Nanobody substitutions against a universal stress protein

A lysine projects from a helix of the target and meets two aspartates of the starting nanobody. That target is a nucleotide-binding universal stress protein of the UspA family, from the Rhizobium/Agrobacterium group. All structures and binding effects here are computed, not measured.

Target sequence: MYKRIIAAVDIAKMDRAKRILCRADALADEDGEVIVMSVIEDVPGYLVADLAQDYVDRAIMTAEKKLEELCAKTGIRAVVEVRAGKCASAILTVAGERDADLIVLGSHVPDISNYFLGANADRIVRHARCSVLIDRH

Starting nanobody: QVQLVESGGGLVQAGGSLRLSCAASRSISRISLMGWYRQAPGKQRELVADITSAGFADYADSVKGRFTIARDNAKNTAYLQMNSLKPEDTAVYYCNALLSKSSEADLWGQGTQVTVSS

Co-folded model of the target and the binder:
């Protein structure tokens, strides 16, 4: 069992986020900590700097609220973490900061073979210093 | 240990209904997520519906409005009511459960065949 698990989710896909969080909870030790996190990547490039910061701040607040609601709907006690930046880099940074021993990711594989991971999942698997689980359908 | 026992599959004509059941041998409070997957021959297994211990349900787009998942805590049982069945719903349906704070991986039922004739 794992002591500190990162459940990395996409708030645009809350049905899949639910399963990822439940998977992390299933694998945690009785006193283990689950950290549910998402990353804000998409800042419109046409925004000037002060509008971009307001956008990021509002996106973080929205994501935090969605993750808190997810915890309530699943009955799972988890620490909510939202970061802005590049997805794989942010997840790896949080895993290091929190001394995670597992990262749980969803698989968003297209309708081609399961031969390839998505770019973020591939980078996380290559660079993580802990175990990585890809939750497939 | 938890045992998953599926029932309710069978042969039905298009437009008909079936109700699948999945009984878990442990208290429902220890099952964080319970649901149904299906797999047709030559196809990938796909999620049909799942439901949390708090009663929050999700559905695949292909079954929304036709299928309803429910959970009976007193019986440690999940149900999938399948209405307005179509030939493309033909598959083996598998129950799946995730246990909270457990050393066990996913629990899977044996699968039950659903065949929808045209």
């Amino acid at each position: 069992m794992y002591k500190r698990i990162i459940a990395a989710v996409d708030i645009a896909k809350m049905d899949r986020a639910k399963r990822i969080l439940c998977r992390a909870d299933a694998l945690a030790d009785e006193d283990g900590e689950v950290i549910v996190m998402s990353v804000i990547e998409d800042v419109p490039g046409y925004l000037v700097a002060d509008l971009a910061q307001d956008y990021v701040d509002r996106a973080i607040m929205t994501a935090e609220k969605k993750l808190e609601e997810l915890c309530a709907k699943t009955g799972i006690r988890a620490v909510v973490e939202v970061r802005a930046g590049k997805c794989a880099s942010a997840i790896l940074t949080v895993a290091g900061e929190r001394d995670a021993d597992l990262i749980v990711l969803g698989s968003h594989v297209p309708d081609i073979s399961n031969y390839f991971l998505g770019a973020n999942a591939d980078r996380i698997v290559r660079h993580a210093r802990c175990s990585v689980l890809i939750d497939r359908h | 240990q938890v045992q998953l026992v599926e029932s309710g599959g069978g042969l039905v004509q298009a437009g008909g209904s079936l109700r699948l059941s999945c009984a878990a041998s442990r208290s429902i409070s220890r099952i964080s997520l319970m649901g149904w997957y299906r797999q047709a021959p030559g196809k990938q297994r796909e999620l049909v519906a799942d439901i949390t211990s708090a009663g929050f349900a999700d559905y695949a787009d292909s079954v929304k409005g036709r299928f309803t998942i429910a959970r009976d805590n007193a019986k440690n049982t999940a149900y999938l009511q399948m209405n307005s069945l179509k030939p493309e719903d033909t598959a083996v349906y598998y129950c799946n459960a995730l246990l909270s704070k457990s050393s066990e991986a996913d629990l899977w039922g044996q699968g039950t065949q659903v065949t929808v004739s045209s």

Residues are numbered sequentially along each chain, not by an antibody scheme. Substitutions are always made in the working design, the best binder so far.

Round 1. Problem: Binder D106, in CDR3, forms salt bridges with target R19 and R23. What does D106Y do to predicted affinity? Solution: It lowers it. No reliable pose emerges, but losing a negative charge beside two arginines is a plausible cause.

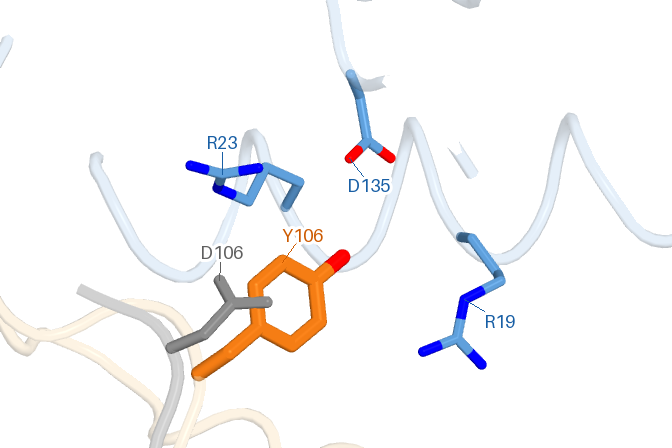
D106Y near target R19, R23 and D135, with the old side chain gray, the new one orange and target residues blue. In every panel, a dashed line is a polar contact in that particular model; only those that persist from model to model count as bonds in the text.

Round 2. Problem: Binder F56, in CDR2, rests against target K73. Does F56Q bring stronger predicted binding? Solution: No, modelled binding weakens greatly. The pose is uncertain; glutamine may cover the lysine's hydrocarbon stem less well than a ring does.

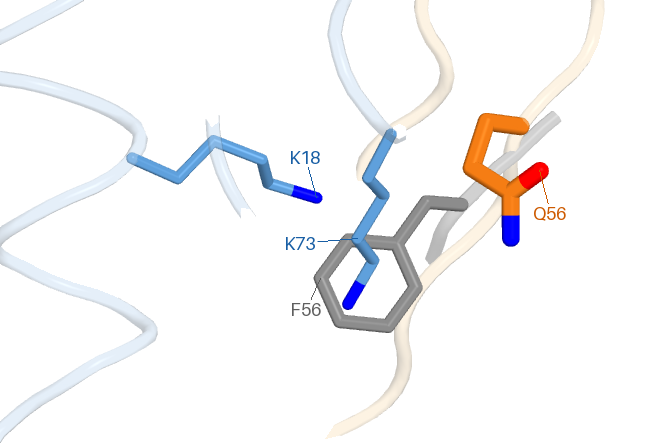
F56Q with target K18 and K73.

Round 3. Problem: Binder T52, in CDR2, touches target K18 and T74 and hydrogen-bonds to the K73 backbone. Can T52S out-bind the working design in the model? Solution: No, it falls short, with no dependable pose. Serine keeps the hydroxyl, so the missing methyl probably matters.

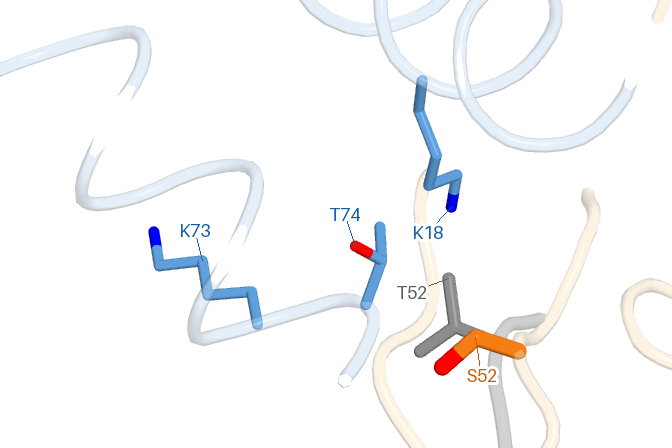
T52S with target K18, K73 and T74.

Round 4. Problem: T52S and F56E together alter the residues facing target K18, K73 and T74. Where does this variant stand in predicted binding? Solution: Behind the working design. Its contacts cannot be trusted, though both substitutions remove nonpolar surface that may support packing.

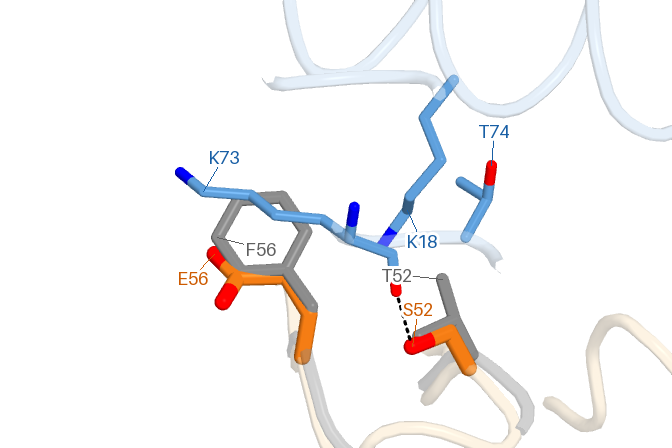
T52S and F56E with target K18, K73 and T74.

Round 5. Problem: Binder S103, in CDR3, lies against target M1. What does S103P do to computed affinity? Solution: It raises it, and S103P is carried forward. Proline only grazes M1, but binder R30 gains a salt bridge with target E30, and binder A105 meets target A26. Proline's restricted backbone may favor a useful loop shape.

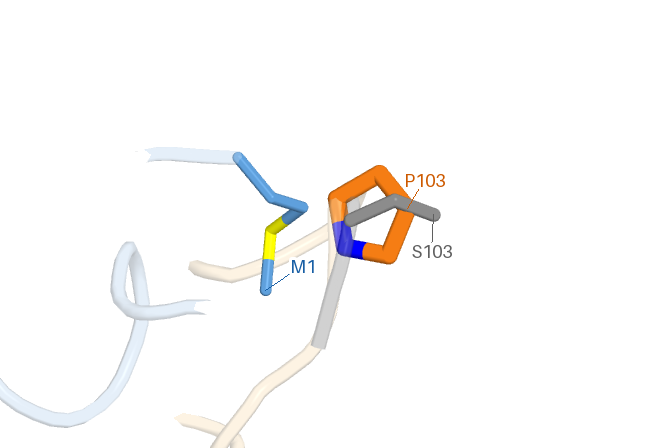
S103P with target M1.

Round 6. Problem: In CDR3, L98 touches target C22 and R23. Binder K101 bonds to the backbones of target D25, A26 and D29, pairs with D25's charge and touches A28 and E30. Do L98Q and K101H strengthen predicted binding? Solution: No, it weakens sharply, leaving no reliable pose. Lost hydrophobic packing, lost charge or both could be responsible.

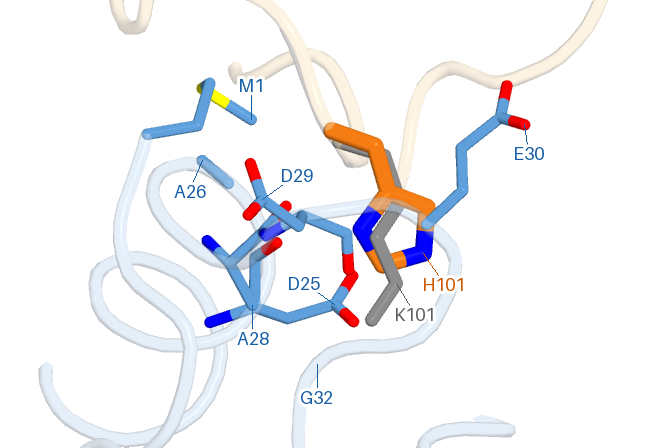
K101H with target M1, D25, A26, A28, D29, E30 and G32.

Round 7. Problem: In CDR3, S100 hydrogen-bonds to target D25 and A105 touches target A26. Can S100R with A105V out-bind the working design in the model? Solution: No, it falls short. Arginine makes a salt bridge with D25 and valine touches target R23, A26 and L27. However, binder T52 loses target K18, and binder K101 loses its backbone bond to D25. The added bulk may shift the binder.

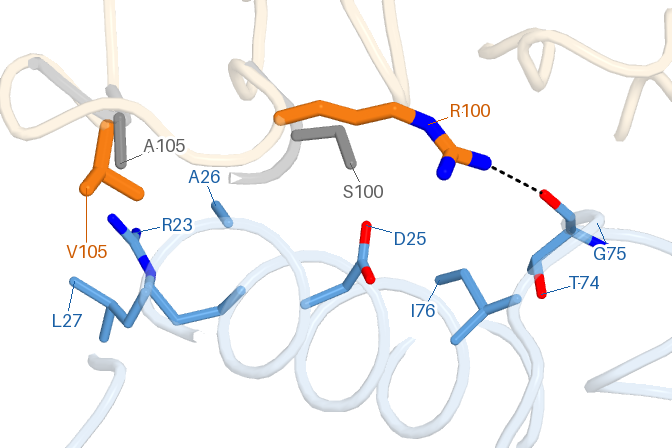
S100R and A105V with target residues including R23, D25, A26 and L27.

Round 8. Problem: Binder D106 now lies against target R23 in a salt bridge. Where does D106E stand in predicted binding? Solution: Ahead, and it becomes the working design. The bridge remains and binder D58 meets target D15, although hydrogen bonds from binder N96 to target R19 and binder K101 to target A26 disappear. The longer acid may reach R23 more comfortably.

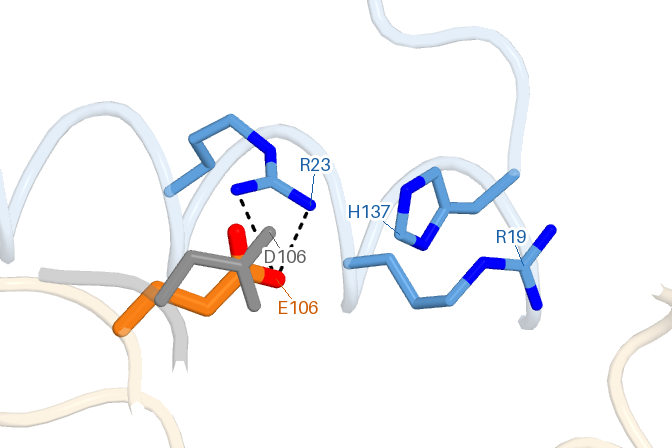
D106E with target R19, R23 and H137.

Round 9. Problem: Binder F56 touches target K73, and S102 in CDR3 shares a backbone hydrogen bond with target A26. What do F56Y and S102G do to expected affinity? Solution: They lower it. Tyrosine still touches K73, while glycine loses the bond and only brushes target M1, A26 and A28. Glycine may loosen the loop, but this round cannot separate the two effects.

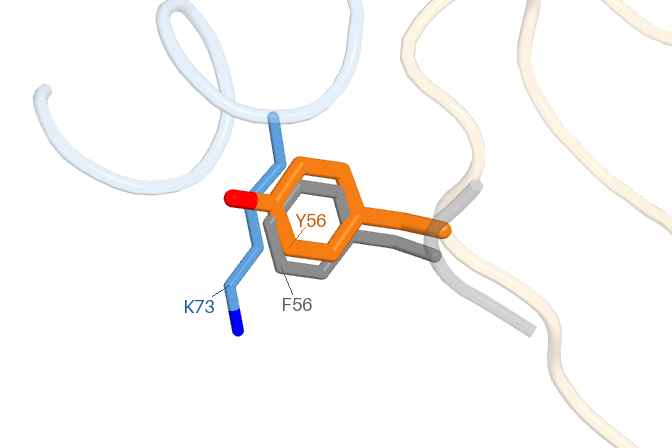
F56Y with target K73.

Round 10. Problem: A54 in CDR2 grazes target K73, and L99 in CDR3 grazes target A26. Do A54V and L99P bring stronger predicted binding? Solution: Yes, and both are kept. Valine and binder T52 now pack against K73, proline still only grazes A26, and binder D58 leaves target D15. Better packing, a stiffer loop or both may contribute.

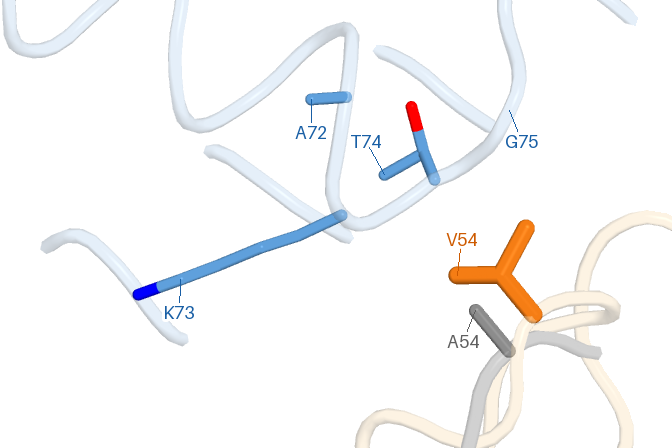
A54V with target A72, K73, T74 and G75.

Round 11. Problem: Binder F56 still rests on target K73. Can F56Y alone out-bind the working design in the model? Solution: No, it roughly ties, and F56 stays. Tyrosine touches target K18 as well as K73. Either ring seems adequate, which points toward S102G in round 9, although the background differed.

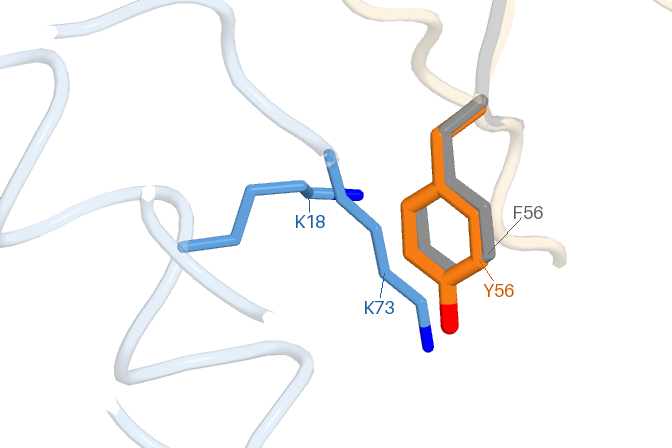
F56Y with target K18 and K73.

Round 12. Problem: Binder V54 touches target K73, while E106 pairs with target R23 and now hydrogen-bonds to target H137. Where does V54D with E106D stand in predicted binding? Solution: Far behind the working design. D54 scarcely reaches K73, and binder T52 loses its hold on that lysine. D106 bridges target R19 and R23 but misses H137. Either substitution could be costly.

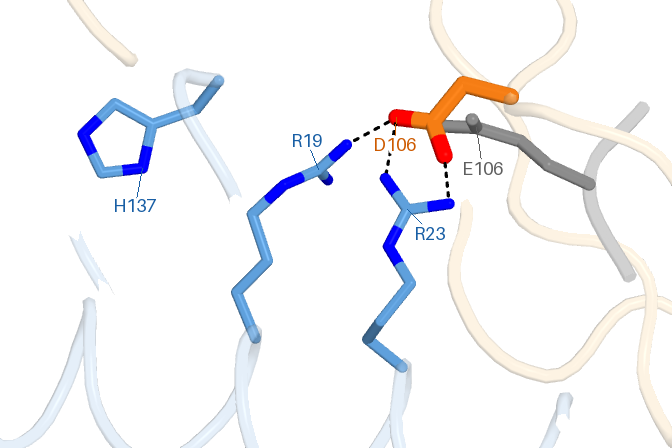
E106D with target R19, R23 and H137.

Round 13. Problem: Binder S102 bonds backbone to backbone with target A26. What does S102W do to computed affinity? Solution: It lowers it. That bond survives, while binder K101 trades a hydrogen bond to the target E30 backbone for a salt bridge with target D25. The contacts offer no clear explanation.

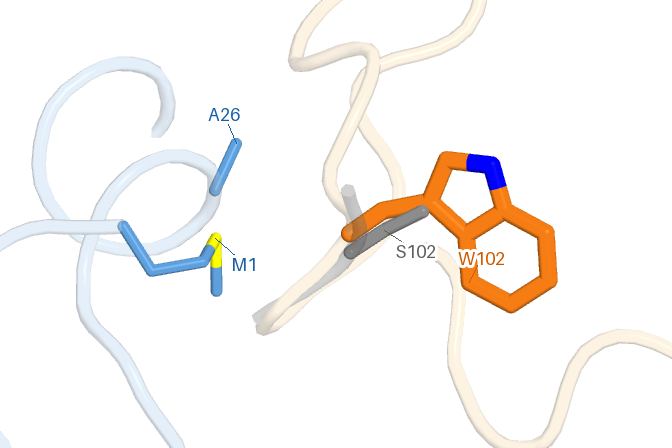
S102W with target M1 and A26.

Round 14. Problem: Binder P103 only brushes target M1. Does P103Y strengthen predicted binding? Solution: No, it weakens greatly. Tyrosine adds no real contact, and packing is lost between binder T52 and target K18 and between binder L98 and target R23. This fits a role for proline in shaping the loop.

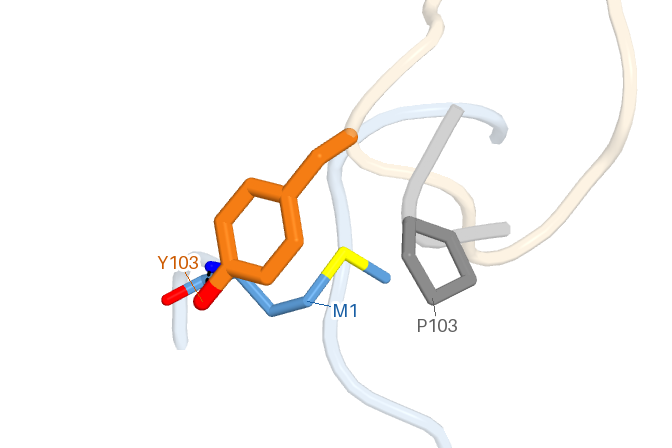
P103Y with target M1.

Round 15. Problem: Binder E106 engages target R23 and H137. Can E106S out-bind the working design in the model? Solution: No, it falls far short. Serine hardly reaches R23 and makes neither bond, probably because it lacks both length and charge.

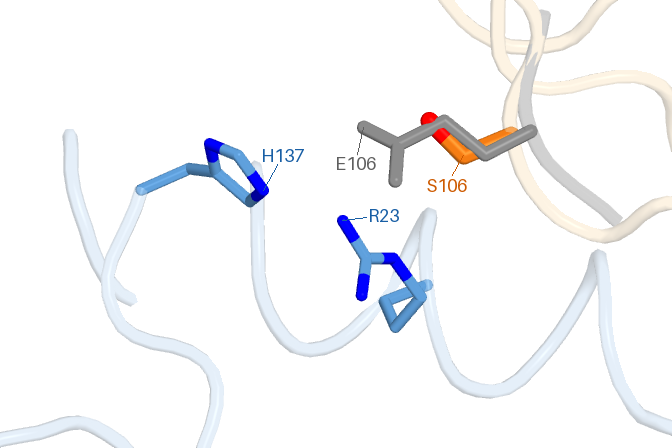
E106S with target R23 and H137.

Round 16. Problem: E106I replaces the same glutamate, bonded to target R23 and H137. Where does it stand in predicted binding? Solution: Behind the working design. Isoleucine leans on R23 without either bond, and binder W108 loses contact with H137. Nonpolar packing may offer partial compensation that serine cannot.

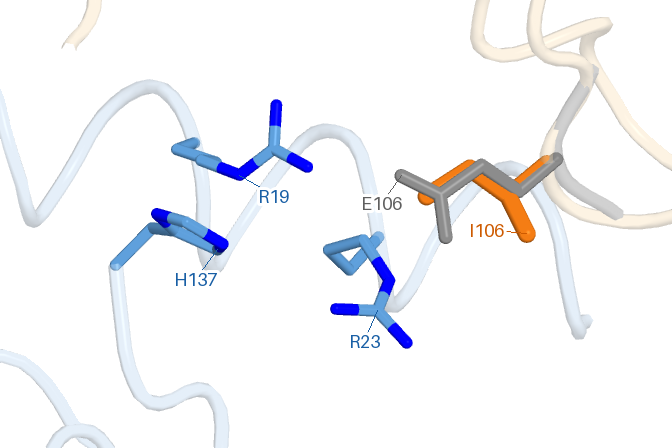
E106I with target R19, R23 and H137.

Round 17. Problem: Binder P103 makes only glancing contact with target M1. What does the reversion P103S do to expected affinity? Solution: It lowers it. Serine also just grazes M1, while binder L33 loses target R19 and binder K101 swaps its bond to target E30 for a bridge to D25. Backbone shape again seems the likeliest reason.

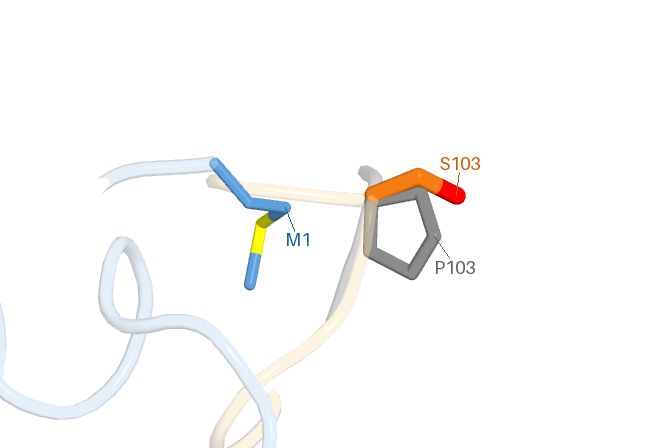
P103S with target M1.

Round 18. Problem: Binder E106 holds target R23 and H137. Does E106D alone bring stronger predicted binding? Solution: No, it weakens sharply. Aspartate keeps the R23 bridge but misses H137, and binder L33 and T52 lose packing against target K18. Charge without reach appears insufficient. This substitution could account for round 12 by itself, leaving V54D's effect unknown.

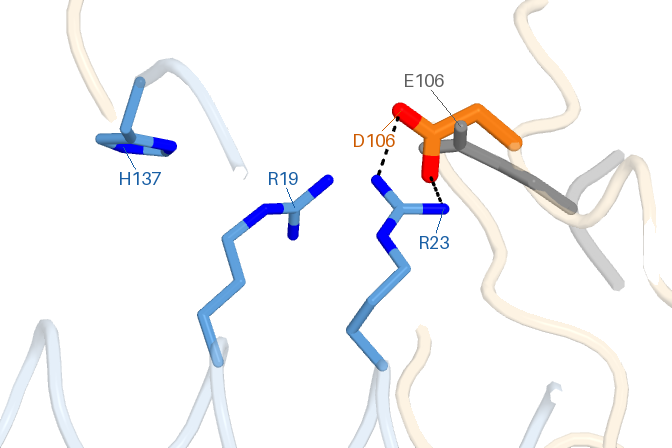
E106D with target R19, R23 and H137.

The best design overall comes from round 10. It carries A54V, L99P, S103P and D106E, has a confidently modelled interface, and is predicted to bind far better than the start.

Final nanobody: QVQLVESGGGLVQAGGSLRLSCAASRSISRISLMGWYRQAPGKQRELVADITSVGFADYADSVKGRFTIARDNAKNTAYLQMNSLKPEDTAVYYCNALPSKSPEAELWGQGTQVTVSS

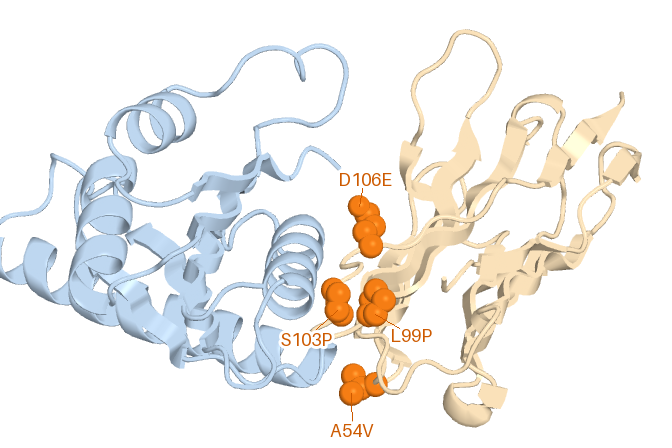
The final complex, with the target pale blue, the binder pale orange and side chains that differ from the start as orange spheres.

The predictions favor a binder that grips this target with both CDR2 and CDR3. Around target K18 and K73, they favor threonine at 52 and an aromatic ring at 56, with valine at 54 supported only alongside proline at 99. Binder D50 and D58 pair with K18, and binder L33 covers target K18, R19 and C22, though these three go untested.

In CDR3, the predictions favor glutamate at 106, long enough to reach target R23 and H137, and proline at 103, apparently for shape. They also favor keeping hydrophobic L98, basic K101 and the small S100, S102 and A105 along target residues 22 to 30, although only S102 among these is varied alone. They argue against shortening or neutralizing 106, removing the ring at 56, trimming 52 to serine, and placing bulky aromatics at 102 or 103.